Tuning a nanobody against a bacterial BON domain

The target is a bacterial BON domain-containing protein: MDLLRSGTLAALLMVLPGAAGCQSLFSKARIESPEEAAISKSVKARLAAEKTVNLTSVEVETNSGTVYLSGVVTSLAARERALKLAWEVKGVQTVVNHLEVEK

The starting nanobody is: QVKLQESGGGLVQPGESLTLSCAVSVRDFSLYTMGWYRQAPGKQREMVASITSGGITDYLDSVKGRFTVSRDNTKNTVKLQMNSLKPEDTAIYYCNAQLSEGNVLTQYWGQGTQVTVSS

A model of the two together, with the target as the first chain:
């Protein structure tokens, strides 16, 4: 089993940009690879093109095949729409939903 | 690692039947929503059939009454029975597995199996 499924794995580091001897191991913003950036751009483009709900406030970050969606949307329908659009992008294996619904 | 392997595709004549099978190597298979998608040349991939962990099925309107999805949680397989096949059913058929755990939604795809219905 996997003690690490709790979802708060902030102490786990994936891939860090850096040179040998770098002192900053865990603190700074991760740089998306060209492939990850292409996925993020595609997701953002789909969200921006959506006409039925406003999804422009959604933040997108991609790590490998995992897309993280965060920010505030105005309805449950908007949240569901954002998740569906992200899943449709080629290369997306996992979507992590950090979207909050404004009340 | 999750692996999906489709089988049962082939060339058939209109009106004939095929059964597609998908073997899924995963722990806790019974928690997944399983689905069949298809993609014809030059078209977007579309959902054909799905079956939830609780056994609830859903179908593309054009295949209702002709296609039946089922699952066997003891063998980790999902099947698509395709009856009364038509030329417009020609496509690559993909098995799909989806899991929602809290706020994390994950999906996996098979490599696809070709179904061709000649005219």
């Amino acid at each position: 089993m996997d003690l690490l499924r709790s979802g708060t794995l902030a102490a786990l580091l994936m891939v860090l940009p850096g040179a040998a001897g770098c002192q900053s191991l865990f603190s700074k913003a991760r740089i998306e690879s060209p492939e990850e950036a292409a996925i993020s751009k595609s997701v953002k483009a789909r969200l921006a093109a959506e006409k039925t709900v406003n999804l422009t406030s959604v933040e997108v970050e991609t790590n490998s095949g995992t897309v993280y969606l965060s920010g505030v949307v105005t309805s449950l329908a908007a949240r569901e729409r954002a998740l569906k659009l992200a899943w449709e992008v080629k290369g997306v294996q996992t979507v992590v939903n950090h979207l909050e619904v404004e009340k | 690692q999750v692996k999906l392997q489709e089988s049962g595709g082939g060339l058939v004549q209109p009106g004939e039947s095929l059964t597609l099978s998908c073997a899924v190597s995963v722990r806790d298979f019974s928690l997944y929503t399983m689905g069949w998608y298809r993609q014809a040349p030059g078209k977007q991939r579309e959902m054909v059939a799905s079956i939830t962990s609780g056994g609830i099925t859903d179908y593309l309107d054009s295949v209702k009454g002709r296609f039946t999805v089922s699952r066997d949680n003891t063998k980790n397989t999902v099947k698509l029975q395709m009856n009364s096949l038509k030329p417009e059913d020609t496509a690559i058929y993909y098995c799909n597995a989806q899991l929602s755990e809290g706020n994390v939604l994950t999906q996996y795809w098979g490599q696809g199996t070709q179904v061709t219905v000649s005219s």

The site spans a target helix carrying W87, a loop carrying Q93, and the strand from T94 to N97. The nanobody's CDR3 lies along this stretch, with N103, L105 and Q107 making backbone hydrogen bonds to the target's N97, V95 and Q93, respectively. Binder Q98, L105 and Q107 rest against W87.

Every structure and binding effect here is computed, not measured. Numbering runs sequentially along each chain rather than following an antibody scheme, and all mutations are in the binder.

1. Will the target be bound less tightly after L105Y/Q107H? Yes, less tightly, the prediction says. The original side chains both lie against the target's W87, and Q107 also hydrogen-bonds to its backbone. Two rings may be hard to fit there, but the variant has no reliable pose to inspect.

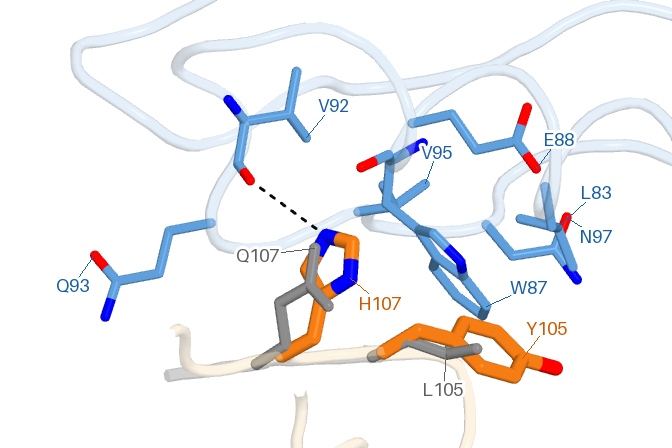
L105Y/Q107H near target W87, Q93 and V95, with old side chains gray, new ones orange and target residues blue. Throughout, dashed lines are the polar contacts of just the one model drawn; the text follows the consensus of the predictions, so the two can differ.

2. Is the L105N/T106S variant expected to bind less well than the running best? Yes, weaker binding is predicted. Binder T106 only grazes the target, while L105 covers part of its W87. The new pose is uncertain, but polar asparagine is plausibly a poor partner for that ring.

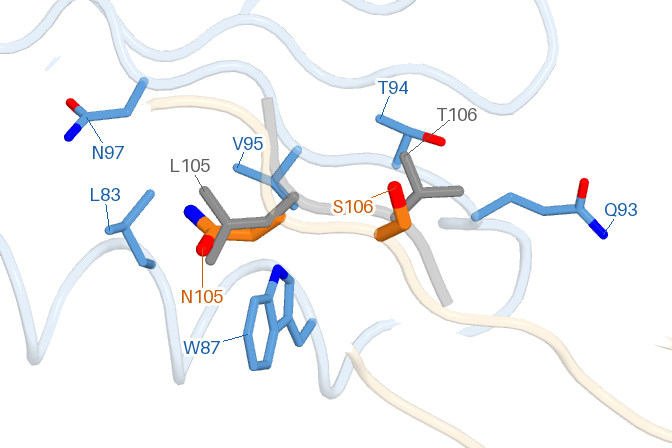
L105N/T106S beside target W87, T94 and V95.

3. Verdict on Q98L/L105I? Highly beneficial in the prediction, and this becomes the running best. Binder L98 meets the target's W87 as glutamine did, now with a nonpolar side chain. I105 keeps the W87 contact and backbone bond to V95, and also reaches target L83. Better hydrophobic packing is the likely reason, though neither mutation can claim sole credit.

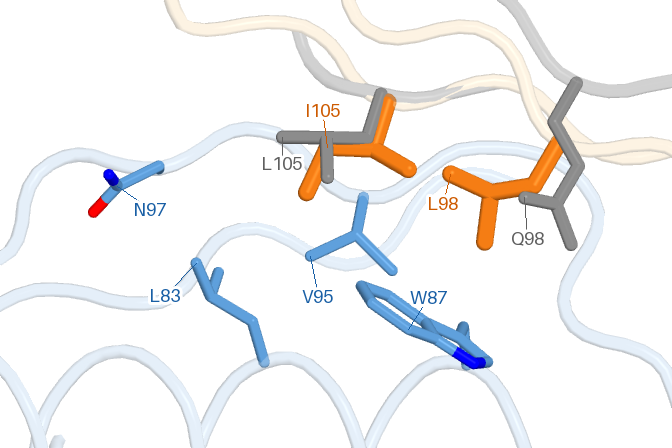
Q98L/L105I with target L83, W87 and V95.

4. Would the V104S/I105L variant outcompete the running best? No, it is predicted to lose badly, with no clear docking position. Binder V104 only brushes the target strand, and leucine at 105 previously lacked isoleucine's contact with target L83. Both mutations also remove β-branched residues, which tend to favor an extended backbone.

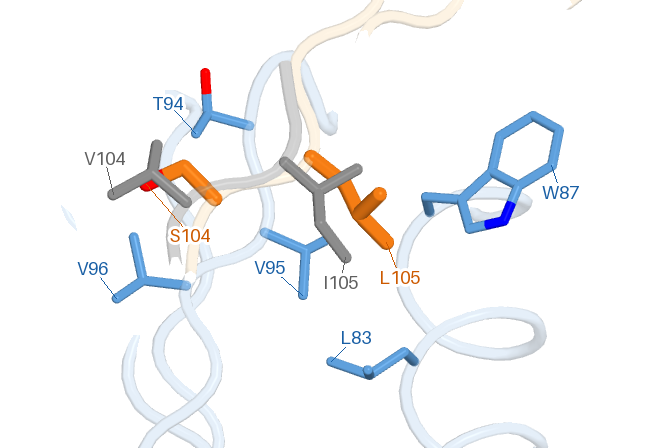
V104S/I105L near target L83, W87 and T94 to V96.

5. Would I105V/Y108P hurt how this binder sticks? Yes, it's predicted to hurt a lot, and the pose becomes unreliable. Valine is a carbon short of isoleucine and may not span the target's L83 and W87. Binder Y108 hardly meets target Q93, but proline could distort the neighboring backbone.

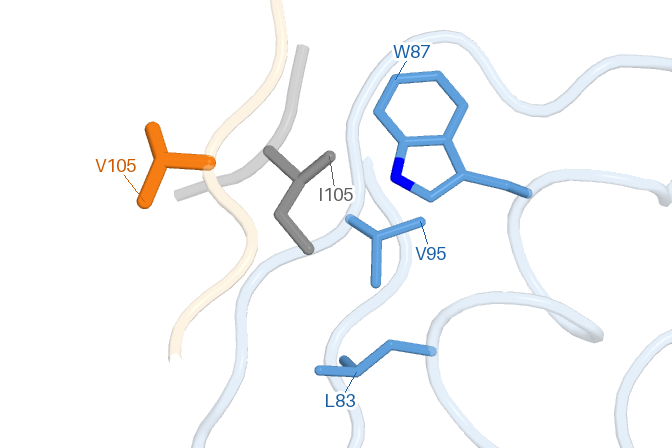
I105V facing target L83, W87 and V95.

6. Will the target be bound less tightly after N103H/Q107H? Yes, far less tightly in the model. In the running best, N103 hydrogen-bonds to the target's N97 and H98, and Q107 to the backbone of W87 and V92. Histidine rings may not reproduce that geometry, though no dependable pose shows what they do.

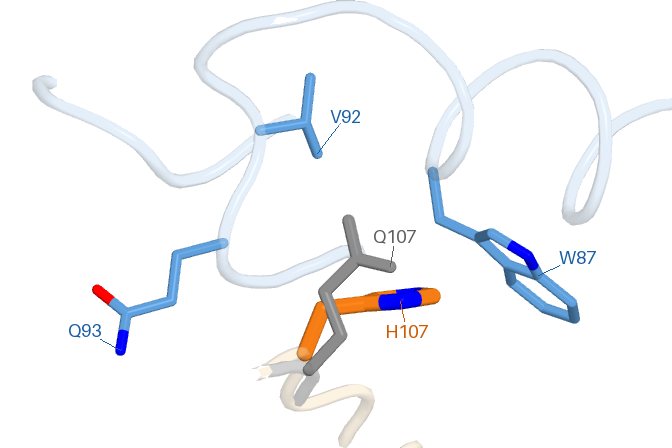
Q107H laid onto the earlier design's pose, near target W87, V92 and Q93.

7. Is L98Y/I105V expected to bind less well than the running best? Yes, much weaker binding is predicted, without a settled pose. Both original side chains press on the target's W87. Enlarging one while shrinking the other may spoil the fit around it.

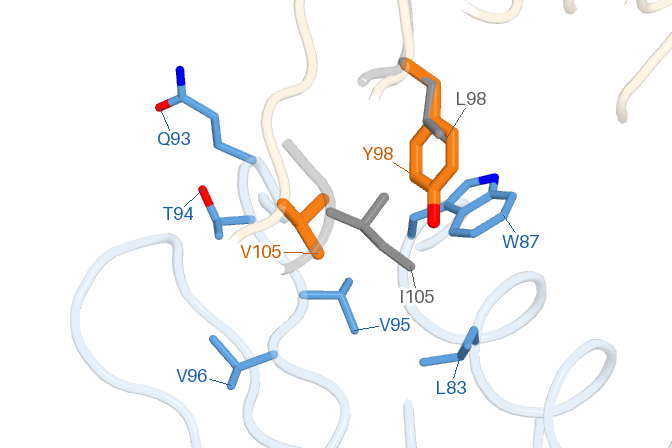
L98Y/I105V overlaid on the earlier design's pose, with target L83, W87 and V95.

8. Verdict on V104F/Q107Y? Strongly detrimental, as computed. Phenylalanine adds bulk where valine scarcely touches the target, and tyrosine replaces a glutamine fitted against target W87 and Q93. Crowding is possible, but the model cannot place this variant reliably.

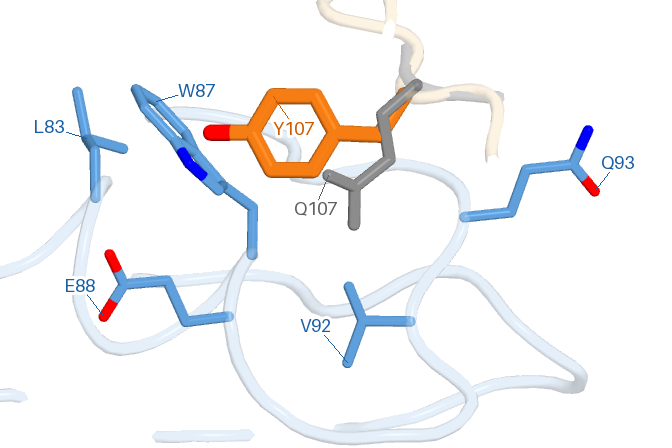
Q107Y placed on the earlier design's pose, beside target W87, V92 and Q93.

9. Would L98Y/N103S outcompete the running best? No, it is expected to lose by a wide margin. Tyrosine is bulkier than the leucine on the target's W87, and serine has less reach than asparagine toward target N97 and H98. With the pose unresolved, either could be responsible.

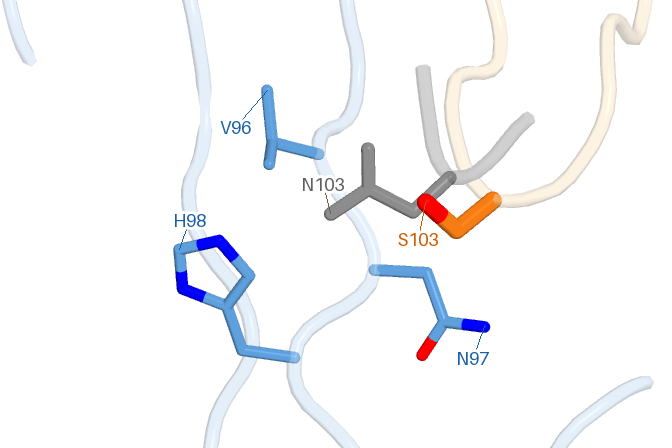
N103S near target V96, N97 and H98.

10. Would I105V/T106Q hurt binding? Yes, it's predicted to hurt badly, and no convincing pose emerges. Binder T106 only skims the target's Q93 and T94. I105V has now fared poorly with three different partners, suggesting that isoleucine's extra carbon matters against target L83 and W87.

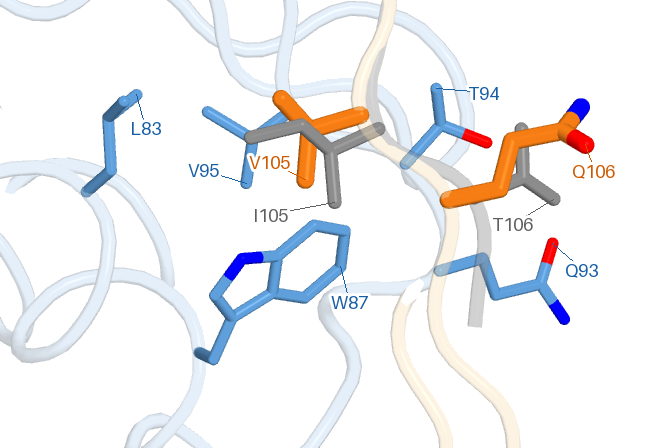
I105V/T106Q with target L83, W87, Q93 and T94.

11. Will the target be bound less tightly after V104P/Y108L? Yes, the computed binding is far weaker. Neither original residue makes much contact, and the new pose is uncertain. However, proline at 104 sits between residues that pair with the target's backbone, so it could bend the segment out of alignment.

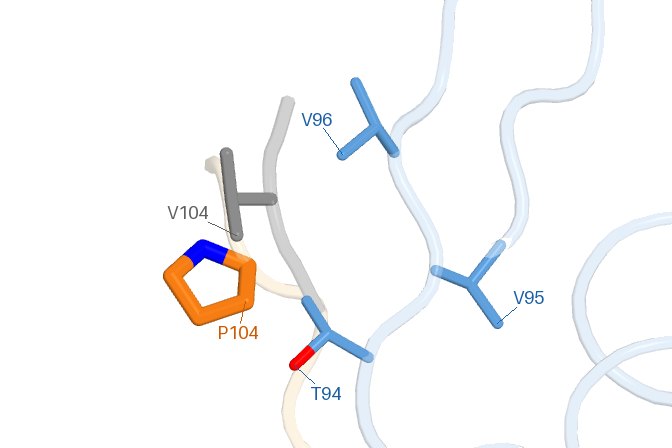
V104P alongside target T94, V95 and V96.

12. Is L98I/N103T expected to bind less well than the running best? Yes, far weaker binding is predicted. Binder I98 still meets the target's W87, and T103 still pairs with and rests on target N97. Asparagine's additional hydrogen bonds to N97 and H98 disappear, but that modest change may not explain so large a drop.

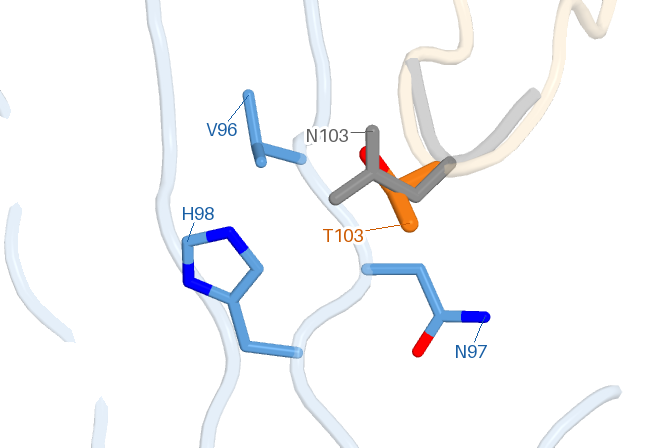
N103T next to target V96, N97 and H98.

13. Verdict on N103L/I105Y? Detrimental, by the prediction. Binder Y105 keeps its contacts with target L83, W87 and V95 and extends to N97, so a ring can fit here. Framework R45 also gains a backbone hydrogen bond with target R46. But L103 retains only its backbone pairing with N97, and the gains apparently fall short.

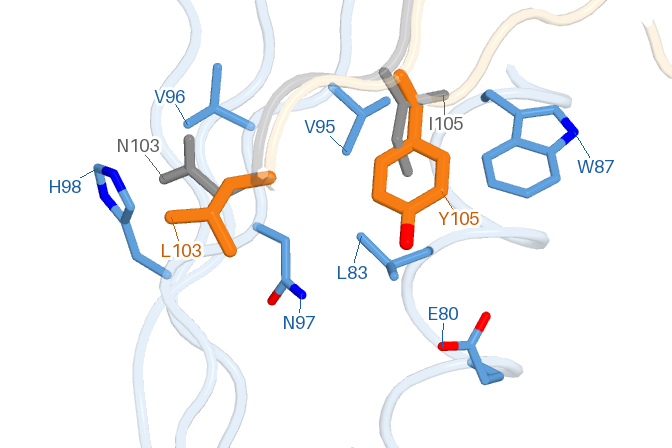
N103L/I105Y among target L83, W87, N97 and H98.

14. Would V104I/Q107Y outcompete the running best? No, it is predicted to lose heavily, with no trustworthy pose. Isoleucine is a mild change at a lightly contacting position, so suspicion falls on tyrosine, again replacing glutamine beside the target's W87 and Q93.

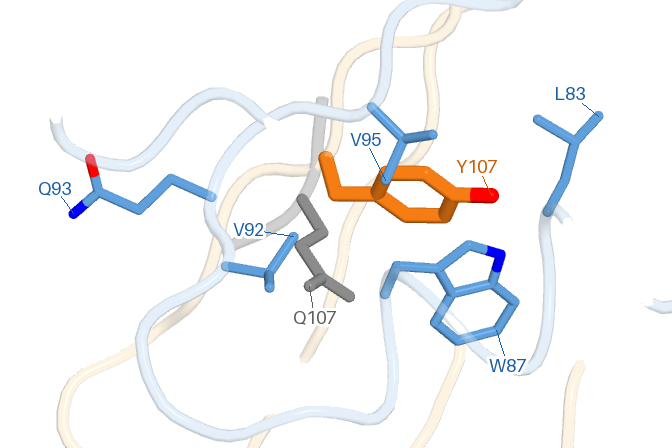
Q107Y near target W87, V92 and Q93.

15. Would L98V/I105L hurt binding? Yes, it's predicted to hurt severely, leaving the binder's placement in doubt. Both side chains that contact the target's W87 stay nonpolar, so their length and branching probably matter too.

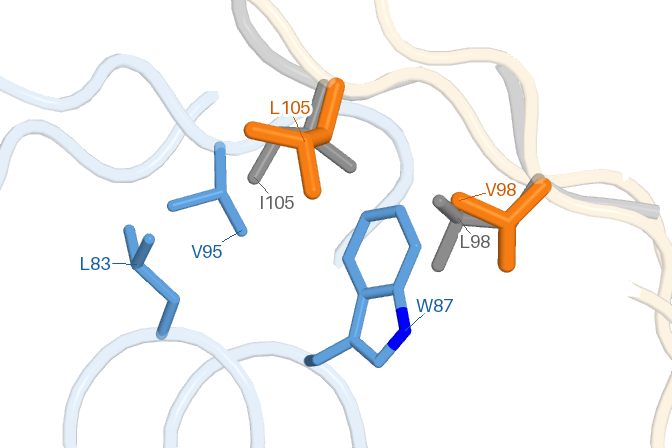
L98V/I105L around target L83, W87 and V95.

16. Will the target be bound less tightly after N103S/Q107I? No, about equally tightly in the model. Both positions lose side-chain hydrogen bonds but keep their backbone pairing with target N97 and Q93. Binder I107 lies against target W87, Q93 and now T94. Either those bonds are dispensable or the packing offsets their loss. The running best stays unchanged.

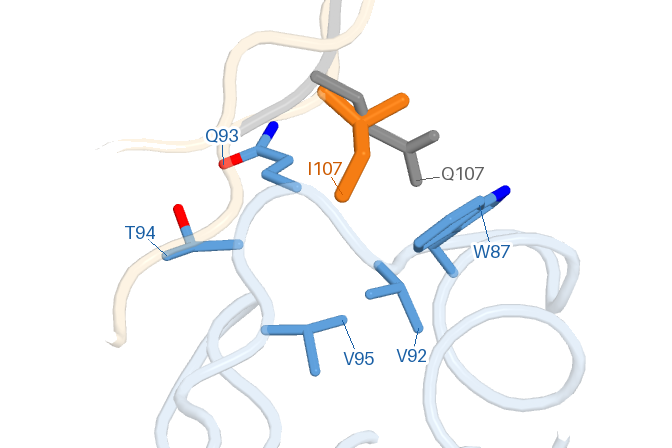
Q107I with target W87, Q93 and T94.

17. Is T106N/Q107V expected to bind less well than the running best? No, much better binding is predicted, and both mutations carry forward. Binder N106 hydrogen-bonds to the target's T94, which threonine only grazed. V107 gives up glutamine's side-chain bonds but still contacts W87 and pairs with Q93, and its compact, branched shape plausibly suits both roles. Framework Y37 also gains a hydrogen bond to target E88.

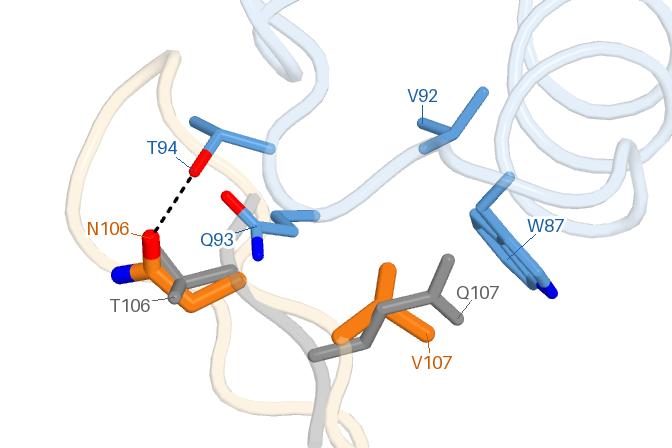
T106N/Q107V beside target W87, Q93 and T94.

18. Verdict on L98F/V107D? Strongly detrimental in the prediction, with no firm pose. Both outgoing side chains lie on the target's W87. Aspartate would put a charge against that ring, likely at the cost of shedding water, while phenylalanine may crowd it.

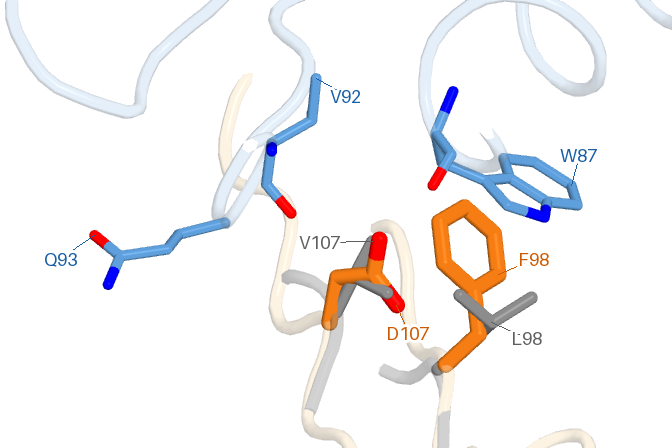
L98F/V107D laid onto the earlier design's pose, near target W87, V92 and Q93.

19. Would S53T/N106Y outcompete the running best? Yes, it is predicted to, and it takes over. Binder Y106 trades asparagine's hydrogen bond for packing against the target's T94. Position 53, in CDR2, has no consistent target contact before or after, so tyrosine's broad surface is the likelier explanation, though it is not tested alone.

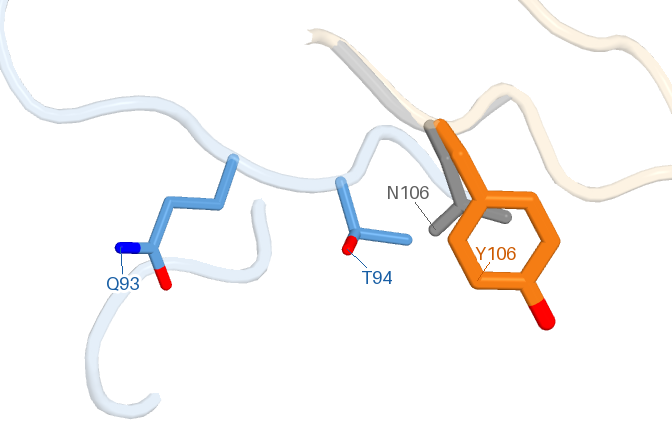
N106Y with target Q93 and T94.

The best design overall carries S53T/Q98L/L105I/T106Y/Q107V. It has a confidently modelled interface and is predicted to bind far better than the start: QVKLQESGGGLVQPGESLTLSCAVSVRDFSLYTMGWYRQAPGKQREMVASITTGGITDYLDSVKGRFTVSRDNTKNTVKLQMNSLKPEDTAIYYCNALLSEGNVIYVYWGQGTQVTVSS

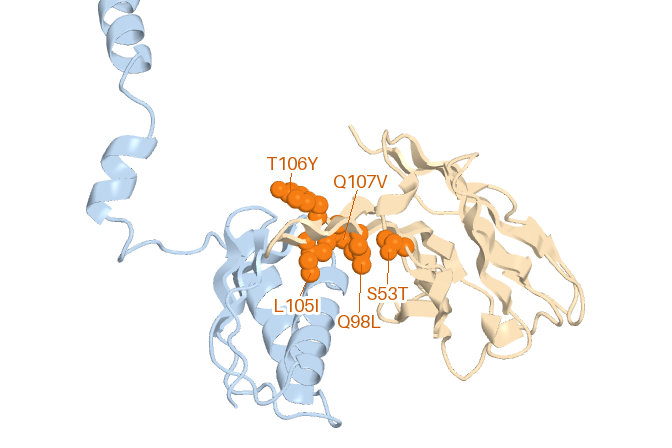
The whole final complex, with the target pale blue, the binder pale orange and side chains that differ from the start as orange spheres.

So what does this target want? The predictions favor a CDR3 whose backbone pairs with target N97, V95 and Q93 through positions 103, 105 and 107, with well-fitted nonpolar side chains around W87. That means leucine at 98, isoleucine at 105, where it also reaches target L83, and valine at 107. Tyrosine at 106 covers target T94, and framework Y37 hydrogen-bonds to target W87 and E88. Asparagine suits 103, though serine there ties when paired with Q107I.

The predictions disfavor rings or aspartate at 107, rings or β-branched residues at 98, and swapping I105 even for its close relatives. Every design that changes V104 or Y108 also loses, despite their light contact, so keep those and be especially wary of proline. Because the mutations all come in pairs, these preferences are inferences from combinations.